Designing a minibinder against a HicA-family toxin: an interface worked residue by residue

The target is an addiction module toxin of the HicA family, from the Patescibacteria group. The chosen site sets a mixed chemical problem. One part is a strand surface rich in arginine, lysine and histidine, with small patches of valine and threonine between the charges. Beside it, a loop and a helix offer a lysine, exposed backbone and a few small or greasy side chains. A binder has to answer the positive charge, cover the nonpolar patches, and leave few polar groups unsatisfied.

Target sequence: MSKLPQIKASSLLKFFAKQGFVVSRQVGSHARLIHPDGRKITIAIHNKPIALGTFNSILKQAKMDRKTFLKLFKK

The binder is an 87-residue helical minibinder.

Starting binder sequence: SEEDEKLLEKFLGMVEEVLTVYEPPPEVLFAEGKKKLKALLGEEGYDHVSSAFFQILFDALENKLSKEEVVKRMEEMFREYLEWRRQ

In the starting model, binder helix 3 does most of the work. Its Phe58 lies over target Arg25, Val27, His30, Arg32 and Thr42, while Asp59 and Glu62 form salt bridges with the strand's basic residues. At the other end of the helix, Asp47 pairs with target Lys48 and His48 meets the target's Ala51 to Thr54 segment. Helix 2 adds Pro26 and Phe30, and helix 4 adds Glu80 and Trp84. Every structure and every verdict below is a model's computed opinion of the interface; none is a laboratory measurement. Each variant is compared with the template, the best design so far, and the reader may like to pause at each change and guess.

The first variant combines three binder changes: Asp47 to Lys, Gln55 to His and Glu80 to Arg. The predicted result is a large loss of affinity, so the template stays as it is. In the template, Asp47 and Glu80 form salt bridges with target Lys48 and Lys60; the new Lys47 and Arg80 set like charges near those lysines. His55 still hydrogen-bonds to target Arg32 and Thr42. Charge repulsion probably contributes, though the three changes cannot be separated.

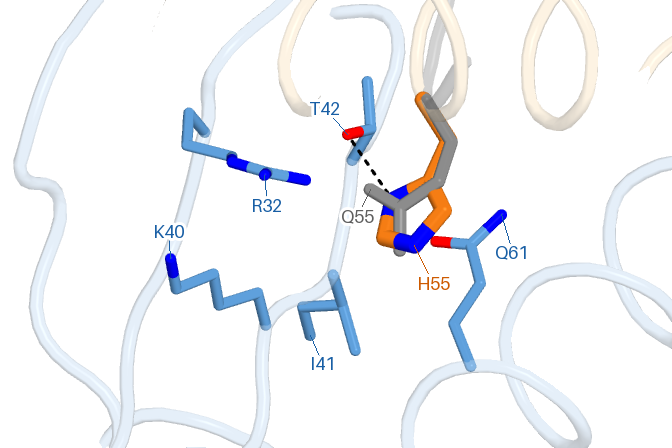
Binder Gln55 to His near target Arg32, Lys40, Ile41, Thr42 and Gln61, with the old side chain gray, the new one orange and the target blue. Each close-up shows one of several predicted models, with close polar atoms joined by dashes; a bond that most other predictions lack is treated as absent in the text.

The next variant carries Phe30 to Tyr, Glu43 to Thr and Leu61 to Phe. For engagement of the target, the predicted outcome is a large loss, and the template is kept. Phe30, on helix 2, rests against target Val27 and His30, while Glu43 and Leu61 make only slight contact with Lys48 and Arg25. The model settles on no clear placement for the variant, so its new contacts cannot be read, nor the loss assigned to one change.

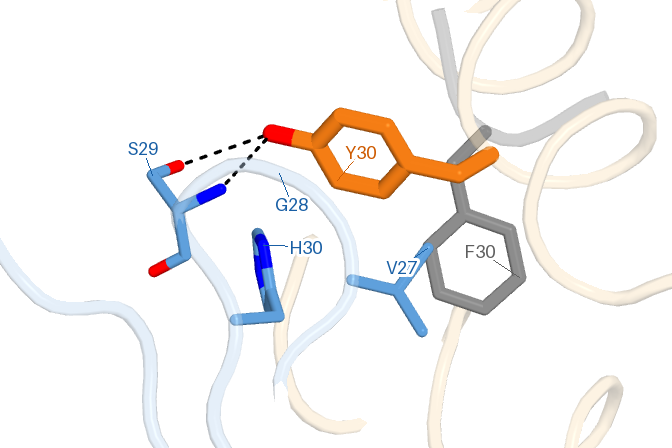
Binder Phe30 to Tyr, beside target Val27, Gly28, Ser29 and His30.

A single change follows, Phe58 to Val. This variant is likely to bind the target far less avidly than the template, which is retained. Phe58 sits in the middle of helix 3 and covers five target residues on the strand surface. Valine is also nonpolar but much smaller, and lacks the aromatic ring, so it probably cannot fill the same space. The model finds no dependable pose for it.

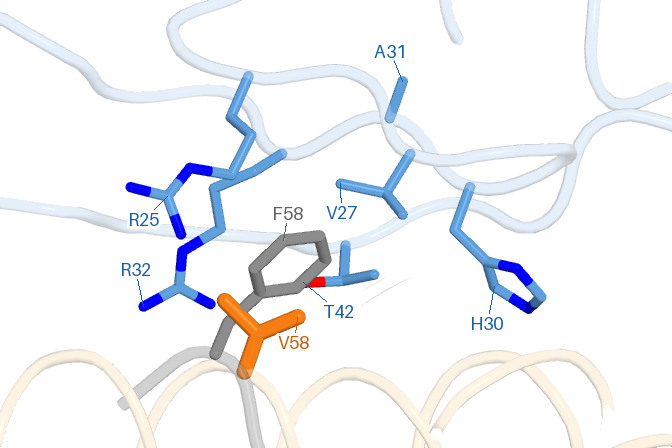
Binder Phe58 to Val, with target Arg25, Val27, His30, Ala31, Arg32 and Thr42.

At the same position, the next variant has Phe58 to Asp. With it in place, the target is predicted to be engaged much worse than by the template, which again stands. Aspartate could in principle attract target Arg25 and Arg32, but it is small and charged where the template has a large nonpolar ring. The likely reason for the loss is that charge does not replace that nonpolar cover. Once more, the model commits to no binding pose.

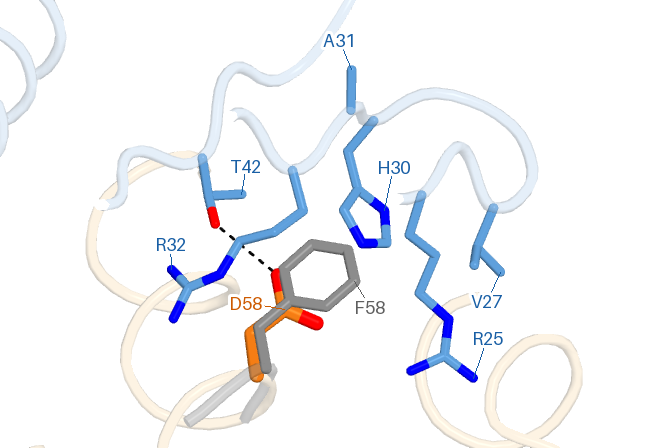
Binder Phe58 to Asp, with target Arg25, Val27, His30, Ala31, Arg32 and Thr42.

Three helix 3 changes come together next: Ala52 to Thr, Phe54 to Ser and Phe58 to Leu. Predicted affinity shows a large loss, and the template does not move. Phe54 packs against target His30, and Ala52 lies close to Ser57 and Gln61 with little contact. The variant gives up both aromatic rings at once, which may well weaken the cover over the strand. With no reliable pose to inspect, the share of each change stays unknown.

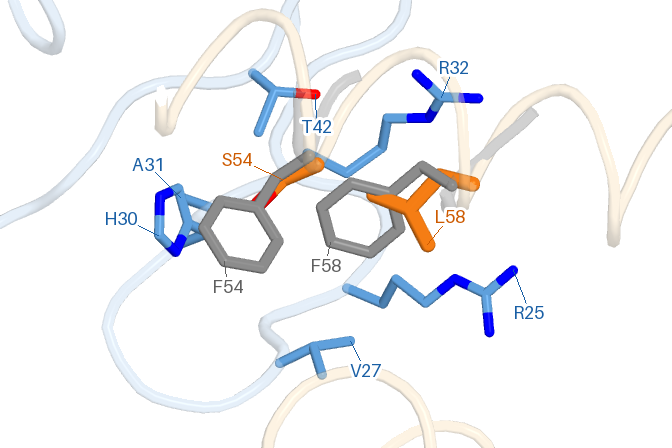
Binder Phe58 to Leu and Phe54 to Ser, with target Arg25, Val27, His30, Ala31, Arg32 and Thr42.

Another triple variant has Phe30 to Leu, Glu43 to Asp and Glu62 to Gln. The predicted outcome for engagement of the target is a large loss; the template is unchanged. Glu62 forms salt bridges with target Arg32 and Lys40, and glutamine, being neutral, cannot form them. That is a plausible part of the loss, but Phe30 loses its ring in the same variant, and the model gives no firm pose that would divide the blame.

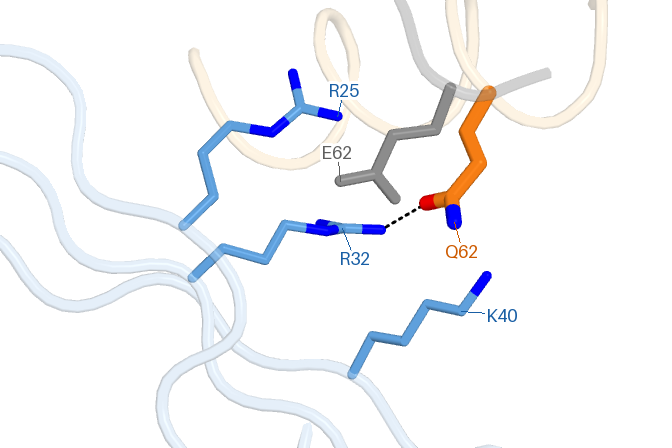
Binder Glu62 to Gln, near target Arg25, Arg32 and Lys40.

The next variant makes one change, Ala52 to Val. It is likely to bind the target far less avidly than the template, which is kept. Valine touches target Ser57 and Gln61 as lightly as alanine did. The difference appears nearby: binder His48 loses its packing on Ala51 and Leu52 and its side-chain hydrogen bond to the backbone of Gly53. The extra bulk of valine perhaps disturbs how helix 3 sits.

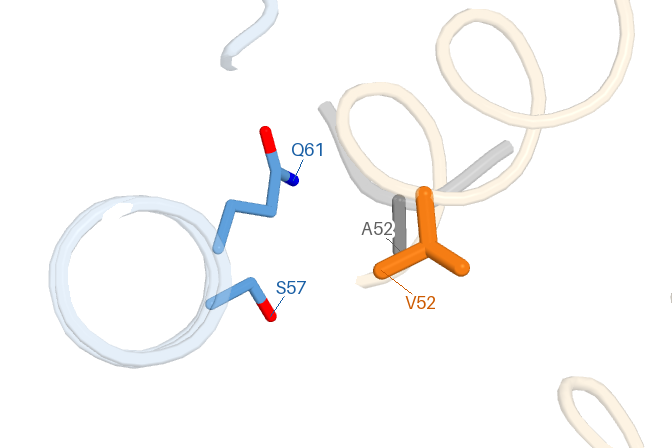
Binder Ala52 to Val, beside target Ser57 and Gln61.

Now Ser50, also on helix 3, changes to Gln. With this change, the target is predicted to be engaged better than by the template, so Gln50 is carried forward. Serine only grazes target His30 and Thr54. Glutamine, longer and still polar, forms a hydrogen bond with His30. The gain plausibly comes from that added polar contact, since this is the only change made.

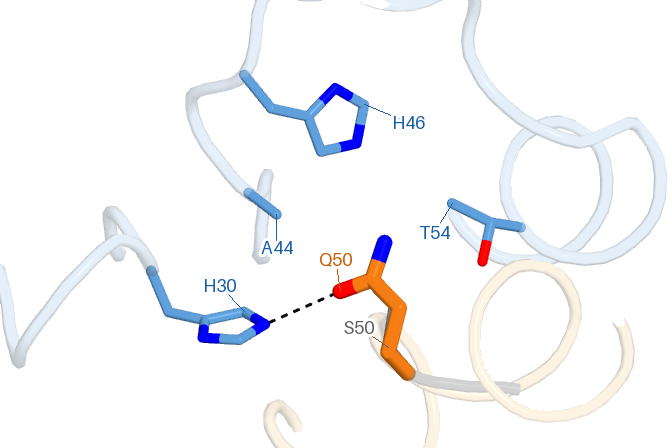
Binder Ser50 to Gln, near target His30, Ala44, His46 and Thr54.

On the new template, the next variant combines Tyr46 to Leu, Phe54 to Asn and Glu62 to Ser. Predicted affinity falls by a large margin, and the template with Gln50 remains. Tyr46 has only marginal contact with target His30, whereas Phe54 packs on it and Glu62 holds its two salt bridges. Serine has no charge to offer Arg32 and Lys40, a likely cost, but the pose is unresolved and the changes are entangled.

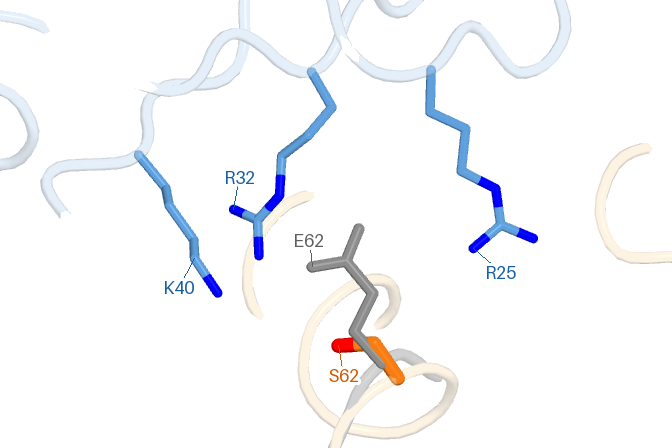
Binder Glu62 to Ser, laid onto the earlier design's pose, with target Arg25, Arg32 and Lys40.

A related variant has Tyr46 to Leu, Phe54 to Trp and Glu62 to Asp. For engagement of the target, the prediction is again a large loss, and the template holds. Here position 54 stays aromatic and position 62 stays acidic, so a simple loss of ring or charge does not account for the result. Aspartate is shorter than glutamate and tryptophan is bulkier than phenylalanine, but without a trustworthy pose the cause stays open.

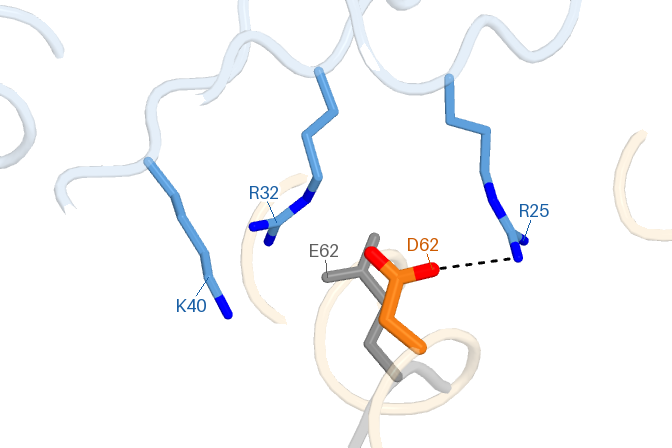
Binder Glu62 to Asp, near target Arg25, Arg32 and Lys40.

The next change is Asp47 to Thr, alone. This variant is likely to bind the target less avidly than the template, by a plain margin, and Asp47 stays. The hydrogen bond from the backbone of residue 47 to target Thr54 survives, but the salt bridge with Lys48 is gone. Because threonine is neutral, the missing charge pair is the probable reason.

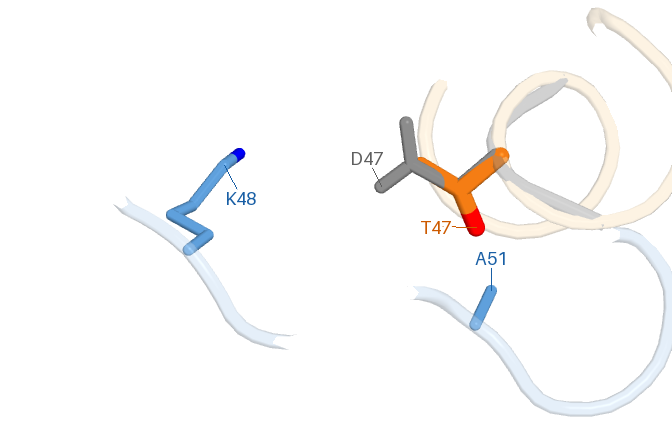
Binder Asp47 to Thr, beside target Lys48 and Ala51.

Position 58 returns with Phe58 to Arg. With arginine in place, the target is predicted to be engaged much worse than by the template, which is kept. Arginine is long, so size alone is not the issue; it is charged, and the surface it would face includes target Arg25 and Arg32. Loss of the nonpolar ring, with like charges nearby, probably explains the result, although the model shows no settled pose.

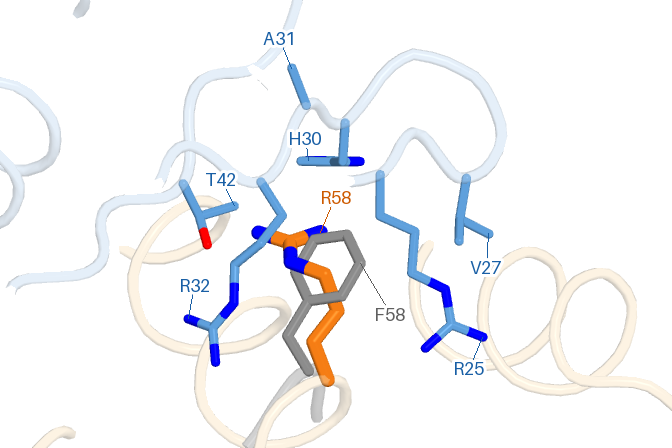
Binder Phe58 to Arg, laid onto the earlier design's pose, with target Arg25, Val27, His30, Ala31, Arg32 and Thr42.

Next, Gln50 changes to Leu. Predicted affinity shows a plain loss, and Gln50 remains in the template. Leucine is nonpolar and packs on target Ala44, but it cannot make the hydrogen bond to His30. The greasy contact apparently does not repay the polar one.

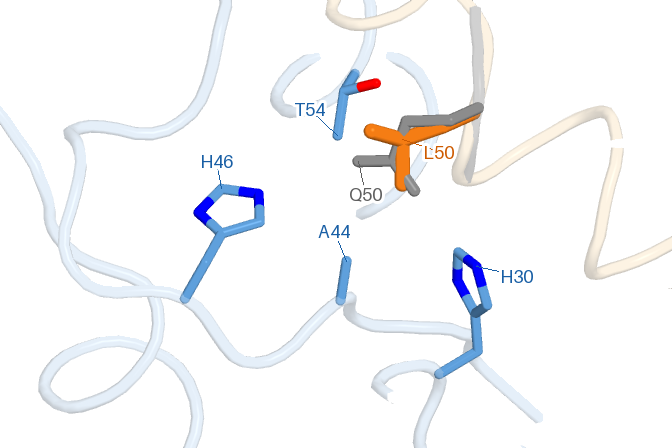
Binder Gln50 to Leu, near target His30, Ala44, His46 and Thr54.

Three changes then arrive together: Pro24 to Lys, His48 to Gln and Gln55 to Ser. The predicted outcome for engagement of the target is an improvement, and all three join the template. Residue 24, in a loop, has no lasting target contact before or after. Gln48 gives up the packing of His48 but keeps its side-chain hydrogen bond to the backbone of Gly53 and its own backbone's bonds to Thr54. Ser55 keeps only the hydrogen bond to Arg32. Contacts are fewer, so they do not explain the gain, and no single change can claim it.

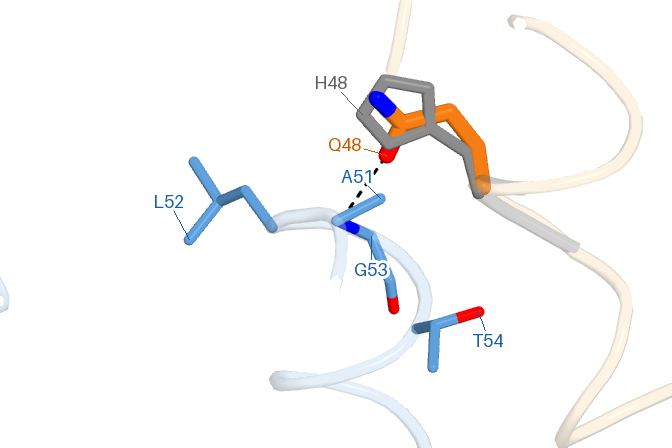
Binder His48 to Gln, with target Ala51, Leu52, Gly53 and Thr54.

On this template, Glu43 changes to Ile. The variant is likely to bind the target about as well as the template, which is left as it is. Glu43 has no lasting target contact here, and isoleucine only brushes Lys48. A residue so marginal to the interface can probably change with little effect.

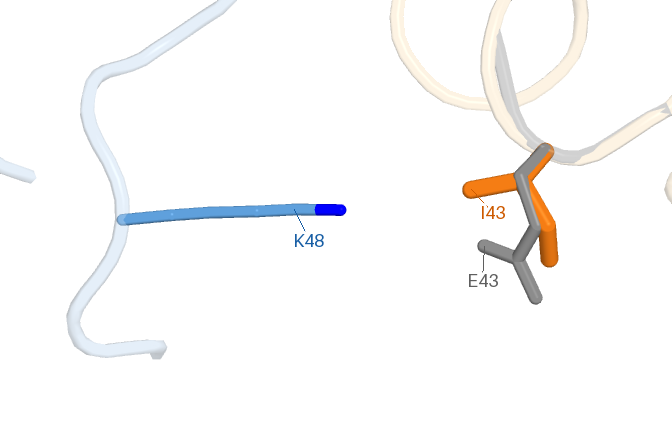
Binder Glu43 to Ile, near target Lys48.

Phe30 now changes to Lys, on its own. With it in place, the target is predicted to be engaged much worse than by the template, so Phe30 stays. Lysine still packs on target Val27 and His30 and even gains hydrogen bonds to Ser29 and His30, while binder Phe58 loses its packing on Arg25. More contacts at position 30 do not rescue the design; a positive charge on this basic surface is a likely handicap.

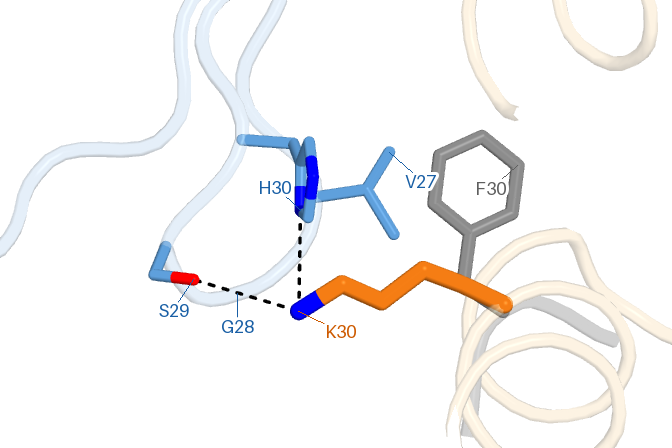
Binder Phe30 to Lys, beside target Val27, Gly28, Ser29 and His30.

The next variant combines Asp47 to Glu, Gln48 to Asp and Val49 to Ile. Predicted affinity is at parity, and the template is not replaced. Glu47 keeps the salt bridge with target Lys48, and Asp48 keeps its side-chain hydrogen bond to the backbone of Gly53. Val49 and Ile49 both lie at the margin, near Thr54. Binder Glu43 also gains a salt bridge with Lys48, without visible benefit. The conserved charge and polarity probably account for the even result.

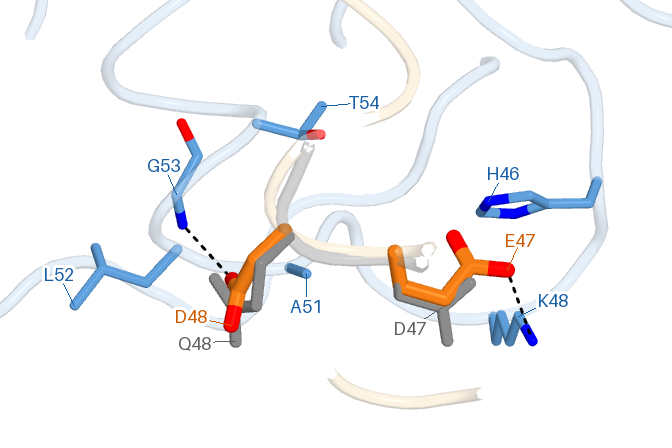
Binder Gln48 to Asp and Asp47 to Glu, with target His46, Lys48, Ala51, Leu52, Gly53 and Thr54.

Another triple variant has Gln48 to Asn, Gln50 to Leu and Phe54 to Gln. For engagement of the target, the predicted outcome is a large loss, and the template stands. Asn48 keeps its bond to the backbone of Gly53. Leu50 and Gln54 both pack on target His30, but the hydrogen bond from position 50 is lost, as is the packing of binder Phe30 on His30. Losing that polar contact and an aromatic ring together may be costly, though the shares cannot be told apart.

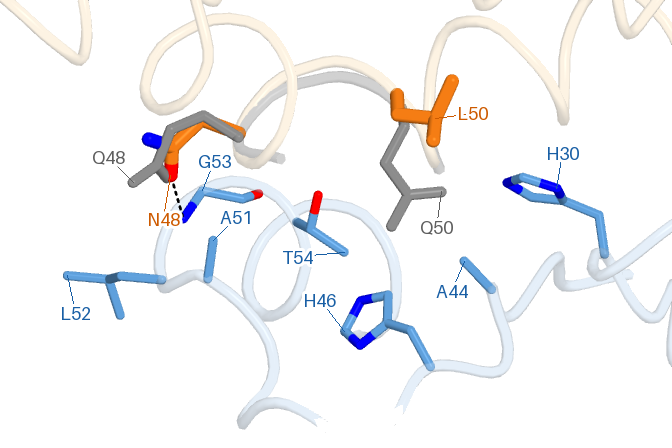
Binder Gln48 to Asn and Gln50 to Leu, with target His30, Ala44, His46, Ala51, Leu52, Gly53 and Thr54.

The best design is therefore the template that carries Pro24 to Lys, His48 to Gln, Ser50 to Gln and Gln55 to Ser. It is predicted to be far better than the starting binder, with a confidently modelled interface.

Final binder sequence: SEEDEKLLEKFLGMVEEVLTVYEKPPEVLFAEGKKKLKALLGEEGYDQVQSAFFSILFDALENKLSKEEVVKRMEEMFREYLEWRRQ

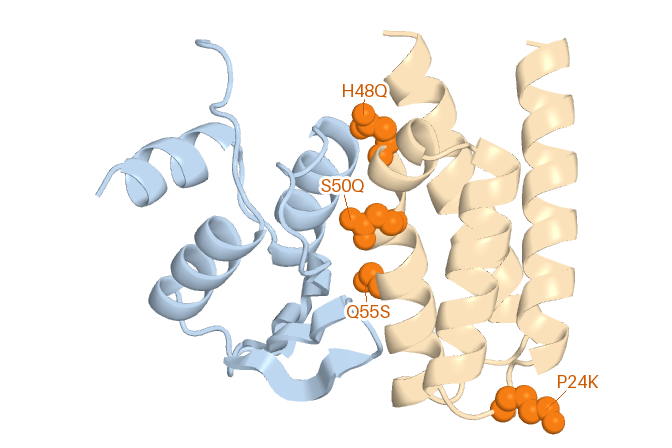
The whole final complex, with the target pale blue, the binder pale orange, and the side chains that differ from the start shown as orange spheres.

Taken together, the predictions favor a binder that meets this target with a large aromatic side chain at its center and acidic groups around it. Position 58 is the clearest case: phenylalanine is favored, and valine, aspartate and arginine each fail alone. Position 30 also favors phenylalanine over lysine; tyrosine and leucine fail there only in company with other changes. Phe54 looks worth keeping, but it is never tested alone.

Position 47 wants an acid facing target Lys48: threonine costs affinity, glutamate is tolerated alongside other changes, and lysine appears only in a failed combination. Glu62 and Glu80 probably serve the same purpose opposite Arg32, Lys40 and Lys60, though neither is isolated. Position 50 favors a long polar side chain that can reach His30, and glutamine is preferred to both serine and leucine. Position 48 seems to suit a polar side chain that bonds to the backbone of Gly53, while position 52 should stay as small as alanine rather than grow to valine. Position 43 is permissive, at least toward isoleucine. What to avoid, on these predictions, is added positive charge against the basic surface, loss of the central ring, and extra bulk where helix 3 lies close to the target.